Target: Head-to-tail stopper

Target sequence: MSSRTISVPDIASESPLYEQSKKWLAENGIDENRVPLESVIVVTDESITYERIVLDENGVPVIGNGQYIQRESVTIPKLSAPETFGL

Starting minibinder: SLEEEIEKLIEIYSEASGISKEKADEIKKAVKKAVKEYLKAKKKAESEEERKKNIKRLWKSLTKIFYEKGKQPIPDEKILVLKARIIKALQ

In silico complex, binder last:
């Protein structure tokens, strides 16, 4: 089994890869607006594991005591590889 | 206070984005307008569905104000916390 770790800042809005990363995330059903900047995405042969911000029933991020955003780890089937988008 | 939370949000965003004082003032004005529109809608709301829609609308307005170019960047946590705190202060 092989895996690859993508640092989210490397594909974020200041990256030249940003437009392609949005397409890759969307192809895999990932809402880019929920992926925290300071996080990693782990891609294997079969799956993508990423962190996403937790939203309340109104769609507003849940903040924790100490004023931080709650996160959850999500693993989903990989529908397309990052290399397909030049990542 | 709410005014203090708005000022803090603008300060953090301005430092992170490198925007001019004039642009920061425009953003502050836009945030205050969005909050005013929310407060009007809150007074009229008669159901939980309306209250939920009003909160969602405010969140979208705040997000658009800080990312006005139509792009949805991967979120900066400090900005998200401050936007969420503004909404919680209004509830």
């Amino acid at each position: 089994m092989s895996s690859r770790t993508i640092s989210v800042p490397d594909i974020a809005s200041e990256s030249p890869l940003y437009e392609q990363s949005k397409k890759w995330l969307a192809e895999n059903g990932i809402d880019e607006n929920r992926v925290p900047l300071e996080s990693v995405i782990v891609v294997t042969d079969e799956s993508i594991t990423y962190e996403r911000i937790v939203l309340d029933e109104n769609g507003v991020p849940v903040i924790g005591n100490g004023q931080y955003i709650q996160r959850e780890s999500v693993t989903i089937p990989k529908l397309s590889a990052p290399e397909t988008f030049g990542l | 206070s709410l005014e203090e939370e708005i000022e803090k949000l603008i300060e953090i965003y301005s430092e992170a984005s490198g925007i001019s004082k004039e642009k920061a003032d425009e953003i502050k004005k836009a945030v205050k307008k969005a909050v005013k529109e929310y407060l009007k809608a809150k007074k009229k709301a008669e159901s939980e569905e309306e209250r939920k829609k009003n909160i969602k609308r405010l969140w979208k307005s705040l997000t658009k104000i800080f990312y006005e170019k139509g792009k949805q960047p991967i979120p900066d946590e400090k900005i998200l916390v401050l936007k969420a705190r503004i909404i919680k202060a209004l509830q």

All structures and binding effects here are computed estimates that still need checking by experiment.

## Variant 1: L80N

L80N changes Leu80 in binder helix 4, which rests against target Ile53 and Ile69. The mutation is expected to weaken the complex, so the starting design remains the baseline. The variant cannot be placed reliably on the target. Polar asparagine is probably a poor partner for the two hydrophobic isoleucines.

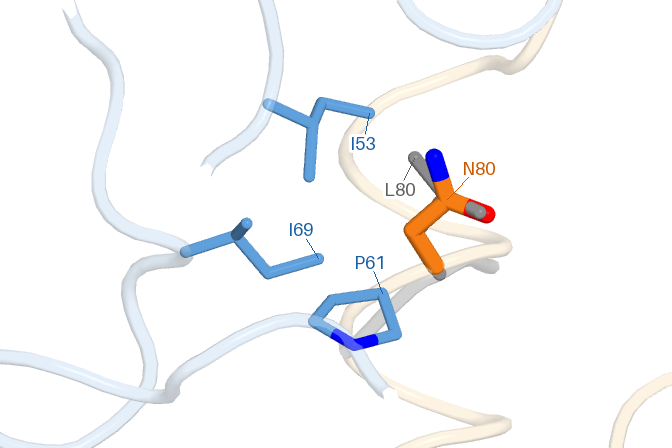
L80N beside target Ile53, Pro61 and Ile69, with the old side chain gray, the new one orange and target residues blue. Throughout, dashed lines are the polar contacts of just the one model drawn; a bond that most other predictions lack is treated as absent in the text.

## Variant 2: K88A

K88A shortens Lys88 in binder helix 4, which only grazes target Ile63. With this mutation, the binder is predicted to bind more loosely, and the baseline stays. No dependable binding mode emerges, and the lysine's faint contact does not explain the loss.

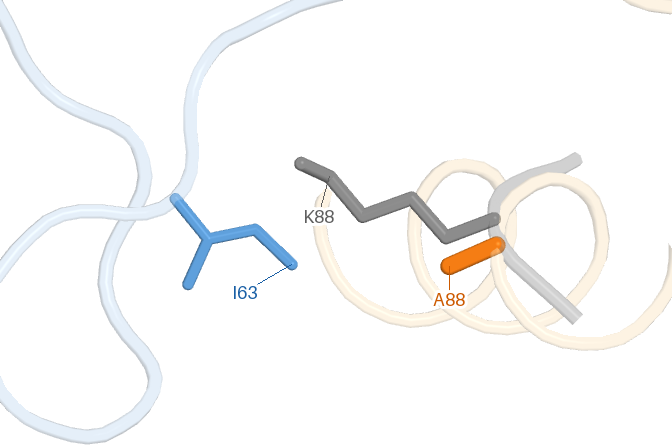
K88A beside target Ile63.

## Variant 3: I55P+P75A

I55P+P75A changes binder Ile55, which meets target Asn58 from helix 3, and binder Pro75, a loop residue that touches target Asn33 and shares a backbone hydrogen bond with target Leu37. The pair is expected to weaken binding and is dropped. Its position on the target is uncertain. Proline lacks a backbone NH and may disrupt helix 3, though this variant does not separate the two mutations.

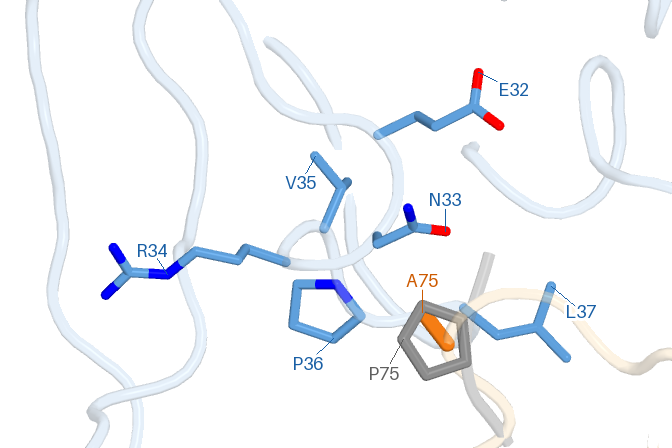
P75A beside the target stretch from Glu32 to Leu37.

## Variant 4: K52Y

K52Y replaces Lys52 in binder helix 3, which lies against target Asn58. The mutation is expected to weaken the complex and is not kept. The new contacts cannot be assigned reliably, but a bulky, rigid ring may fit poorly beside this target loop.

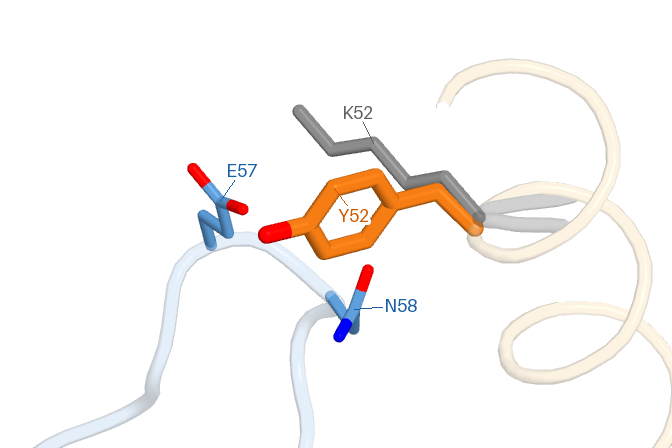
K52Y beside target Glu57 and Asn58, with the variant laid onto the baseline's pose.

## Variant 5: K71F+E77Q

K71F+E77Q alters binder Lys71, a loop residue that brushes target Tyr18, and binder Glu77 in helix 4. Glu77 forms a salt bridge with target Arg71, touches target Ile69 and hydrogen-bonds to its backbone, while sitting near the like charge of target Glu38. With both mutations, the binder is predicted to bind more loosely, so the baseline stands. No clear bound arrangement appears. Neutral glutamine cannot keep the salt bridge, which may matter, but the phenylalanine could also be responsible.

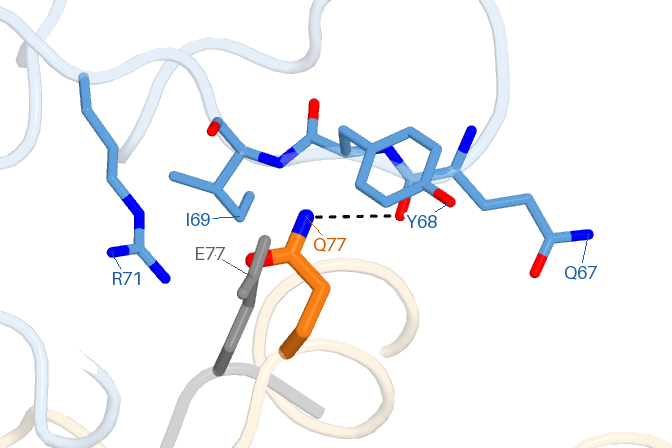
E77Q beside target Gln67, Tyr68, Ile69 and Arg71.

## Variant 6: K52L

K52L puts leucine in place of binder Lys52, next to target Asn58. It is expected to leave binding about as is and is not carried forward. Leu52 still touches Asn58, and binder Arg51 gains a hydrogen bond to it, while binder Lys56 loses contact. These and other shifts may cancel out, and the charge at position 52 appears dispensable.

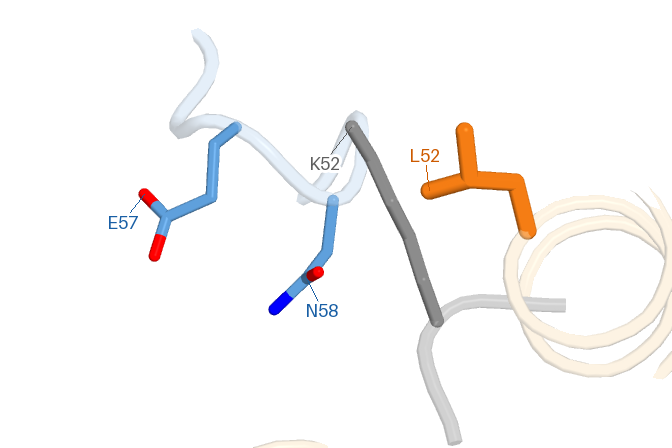
K52L beside target Glu57 and Asn58.

## Variant 7: K52M+E77D

K52M+E77D changes binder Lys52, beside target Asn58, and binder Glu77, the partner of target Ile69 and Arg71. The pair is expected to weaken the complex and is discarded. The variant has no trustworthy placement. Since leucine is tolerated at position 52, aspartate's shorter reach is the likelier cause, although neither mutation is tested alone.

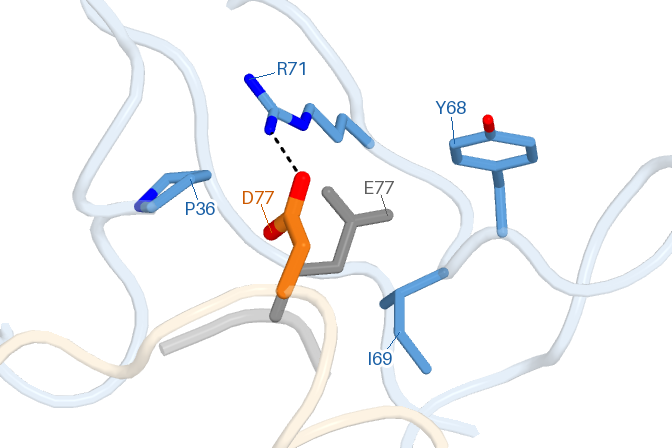
E77D beside target Pro36, Tyr68, Ile69 and Arg71.

## Variant 8: K88V

K88V replaces binder Lys88, at the fringe of target Ile63. With valine there, binding is predicted to be looser, and the baseline is unchanged. The binding geometry is unresolved, so contacts offer no explanation. Both alanine and valine fall short, suggesting that lysine's charge or length may matter.

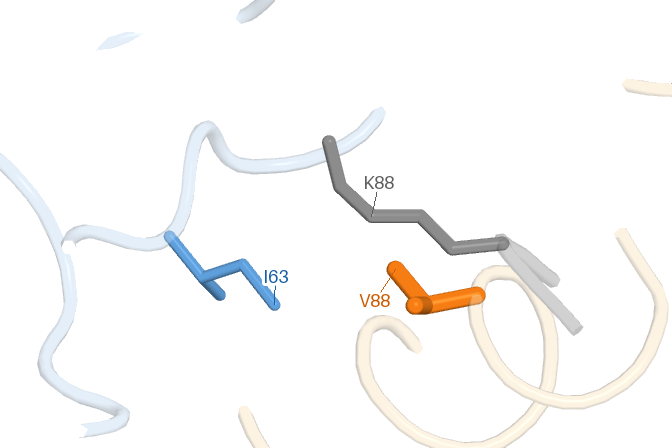
K88V beside target Ile63, with the variant laid onto the baseline's pose.

## Variant 9: P73H+I74H

P73H+I74H changes neighbors in the binder loop. Pro73 skims target Ser13, Tyr18 and Asn33, while Ile74 sits among target Val8, Ala12, Val35, Pro36 and Leu37. The pair is expected to improve binding and becomes the baseline.

His73 touches and hydrogen-bonds to target Tyr18 and Glu32. His74 retains most of the isoleucine's packing and adds hydrogen bonds to the backbone of target Glu32 and Val35. Rings that can both pack and hydrogen-bond may suit this partly polar patch, but neither mutation can be credited alone.

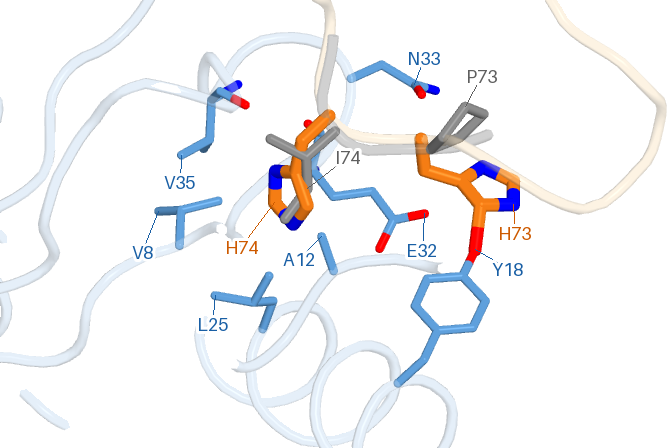
P73H+I74H beside target Val8, Ala12, Tyr18, Glu32 and Val35.

## Variant 10: P75A

P75A replaces binder Pro75, which now touches target Asn33, Pro36 and Ile53 and shares a backbone hydrogen bond with target Leu37. The mutation is expected to strengthen the complex and joins the baseline.

Ala75 keeps that bond and the Pro36 contact. Binder His73 shifts its packing from target Tyr18 to Leu37, and binder His74 leaves target Val8 and Ala12 for Asn33. Removing proline's constraint may let the loop settle better. This points to I55P as the problem in variant 3, although the loop sequence differs there.

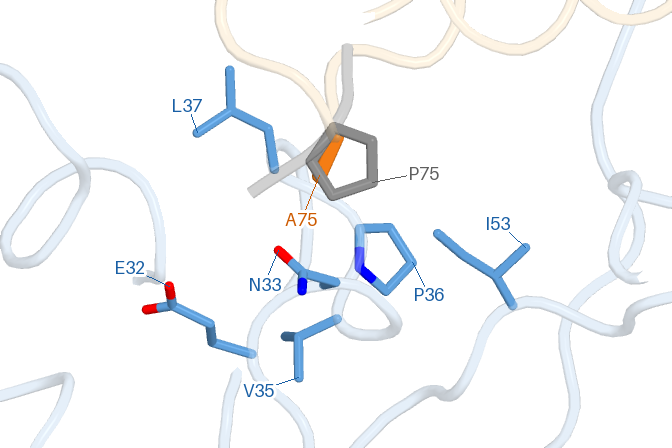
P75A beside target Asn33, Val35, Pro36, Leu37 and Ile53.

## Variant 11: K71G

K71G removes the side chain of binder Lys71, which has no lasting contact with the target. The binder is predicted to bind much as before, and the baseline keeps lysine. Glycine makes no stable contact either, which probably explains the neutral result.

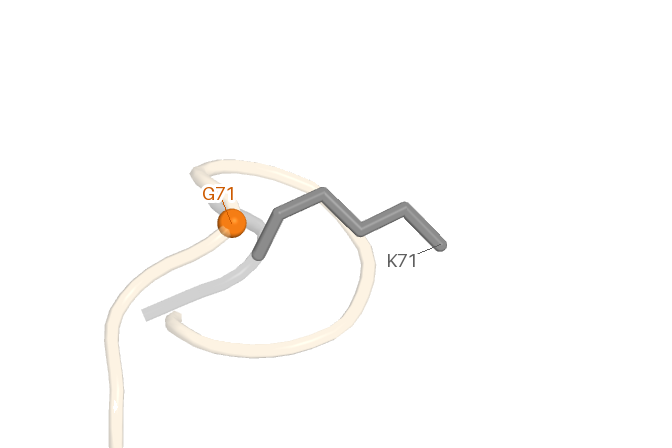
K71G, with no target residue close enough to draw.

## Variant 12: H74F+V81L

H74F+V81L changes binder His74, which touches and hydrogen-bonds to target Asn33, and Val81 in binder helix 4, which lies against target Gln67 and Tyr68. The pair is expected to improve binding and becomes the baseline.

Phe74 nestles among target Val8, Ile11, Ala12, Tyr18, Leu25, Glu32, Val35 and Leu37. Leu81 reaches target Ile63, Gln67 and Ile69, and binder Ala75 adds a backbone hydrogen bond to target Val35. The phenyl ring plausibly fills a largely hydrophobic pocket while leucine extends the helix's nonpolar contact, but their separate contributions are unknown.

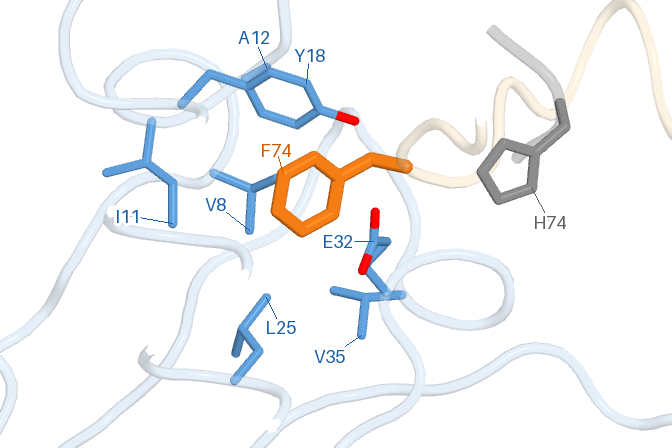
H74F among target Val8, Ile11, Ala12, Tyr18, Leu25, Glu32 and Val35, with the old binder laid onto the new pose.

## Variant 13: W59Y

W59Y replaces Trp59 in binder helix 3, which leans on target Val60 and Pro61. The mutation is expected to strengthen the complex and is carried forward. Tyr59 touches the same residues, so the contacts do not explain the gain.

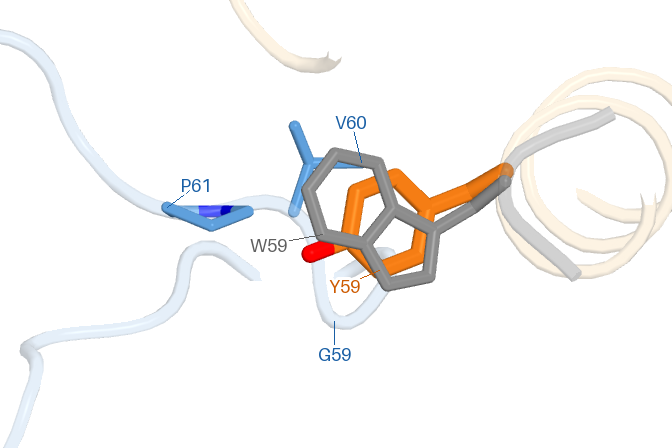
W59Y beside target Gly59, Val60 and Pro61.

## Variant 14: E77D+R85L

E77D+R85L alters binder helix 4, where Glu77 touches target Ile69 and pairs with target Arg71, and Arg85 hydrogen-bonds to the backbone of target Gly66. With both mutations, the binder is predicted to bind more loosely, and neither is kept.

Asp77 holds the salt bridge but loses Ile69, while Leu85 trades the hydrogen bond for contact with target Ile63. Either loss could account for the result.

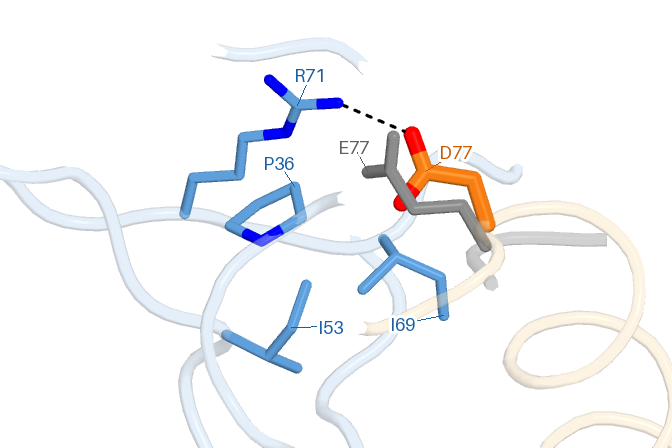
E77D beside target Pro36, Ile53, Ile69 and Arg71.

## Variant 15: H73P+F74V

H73P+F74V changes binder His73, which makes a backbone hydrogen bond to target Glu32, and binder Phe74, which occupies the hydrophobic pocket. The pair is expected to weaken binding greatly, and the baseline stays.

Pro73 loses the bond and only brushes target Ser13, Tyr18 and Asn33. Val74 reaches just target Val8 and Val35. An underfilled pocket is a likely cause, possibly compounded by proline's rigidity and missing backbone NH.

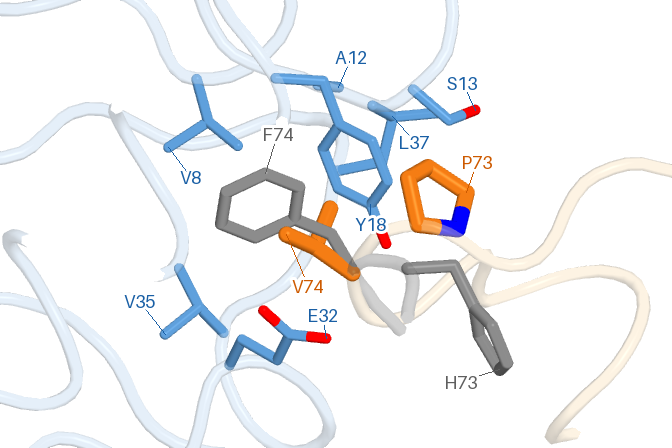
H73P+F74V beside target Val8, Ser13, Tyr18, Glu32 and Val35.

## Variant 16: H73Q+R85K

H73Q+R85K replaces binder His73 and Arg85, which hydrogen-bond to target Glu32 and Gly66, respectively. The pair is expected to leave the complex about as strong and is not adopted. Gln73 touches and hydrogen-bonds to target Ser13, while Lys85 makes only glancing contact with target Ile63, Gly66 and Gln67. The new bond may offset those lost, or both positions may tolerate polar substitutes.

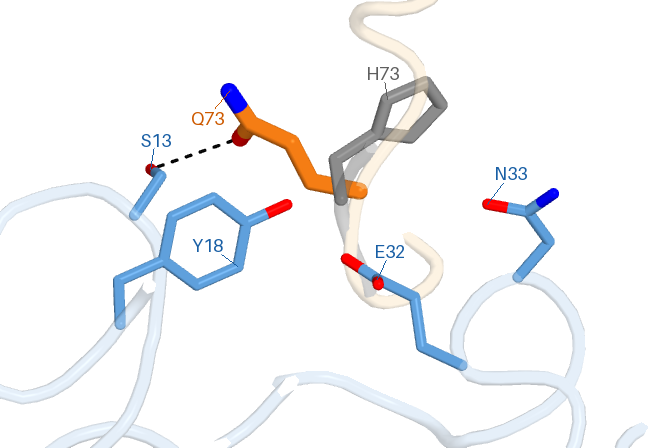
H73Q beside target Ser13, Tyr18, Glu32 and Asn33.

## Final design

The best design is variant 13, which carries W59Y+P73H+I74F+P75A+V81L relative to the start. It is predicted to bind far better than the starting design, and its interface is modelled with confidence.

Final sequence: SLEEEIEKLIEIYSEASGISKEKADEIKKAVKKAVKEYLKAKKKAESEEERKKNIKRLYKSLTKIFYEKGKQHFADEKILLLKARIIKALQ

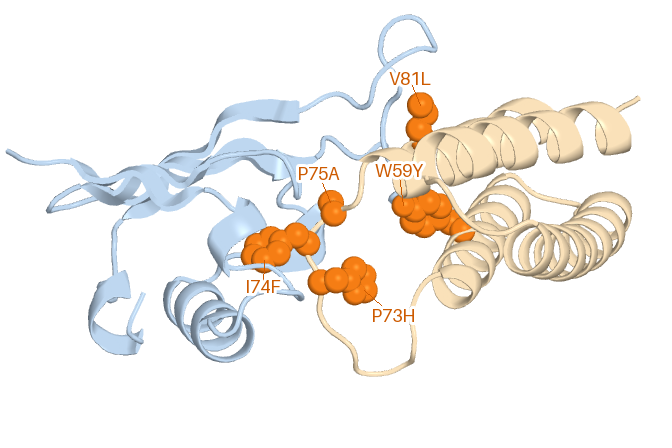
The final complex, with the target pale blue, the binder pale orange and side chains that differ from the start as orange spheres.

## What the target wants

In the binder loop, the predictions favor a large hydrophobic ring at position 74, in the pocket lined by target Val8, Ile11, Tyr18, Leu25, Val35 and Leu37. Beside it they favor a hydrogen-bonding residue at 73 and alanine at 75, whose backbone pairs with target Val35 and Leu37.

On binder helix 4, they favor leucines at 80 and 81 against target Ile53, Ile63 and Ile69, glutamate at 77 reaching both target Arg71 and Ile69, and basic residues at 85 and 88. On helix 3, tyrosine is preferred to tryptophan at 59, over target Val60 and Pro61.

The predictions disfavor asparagine at binder position 80, tyrosine at 52, and alanine or valine at 88. They also argue against proline at 55, shortening or neutralizing Glu77, and especially Pro73 combined with Val74. The preferences at 55, 73, 74, 77, 81 and 85 come from paired mutations and are less certain individually.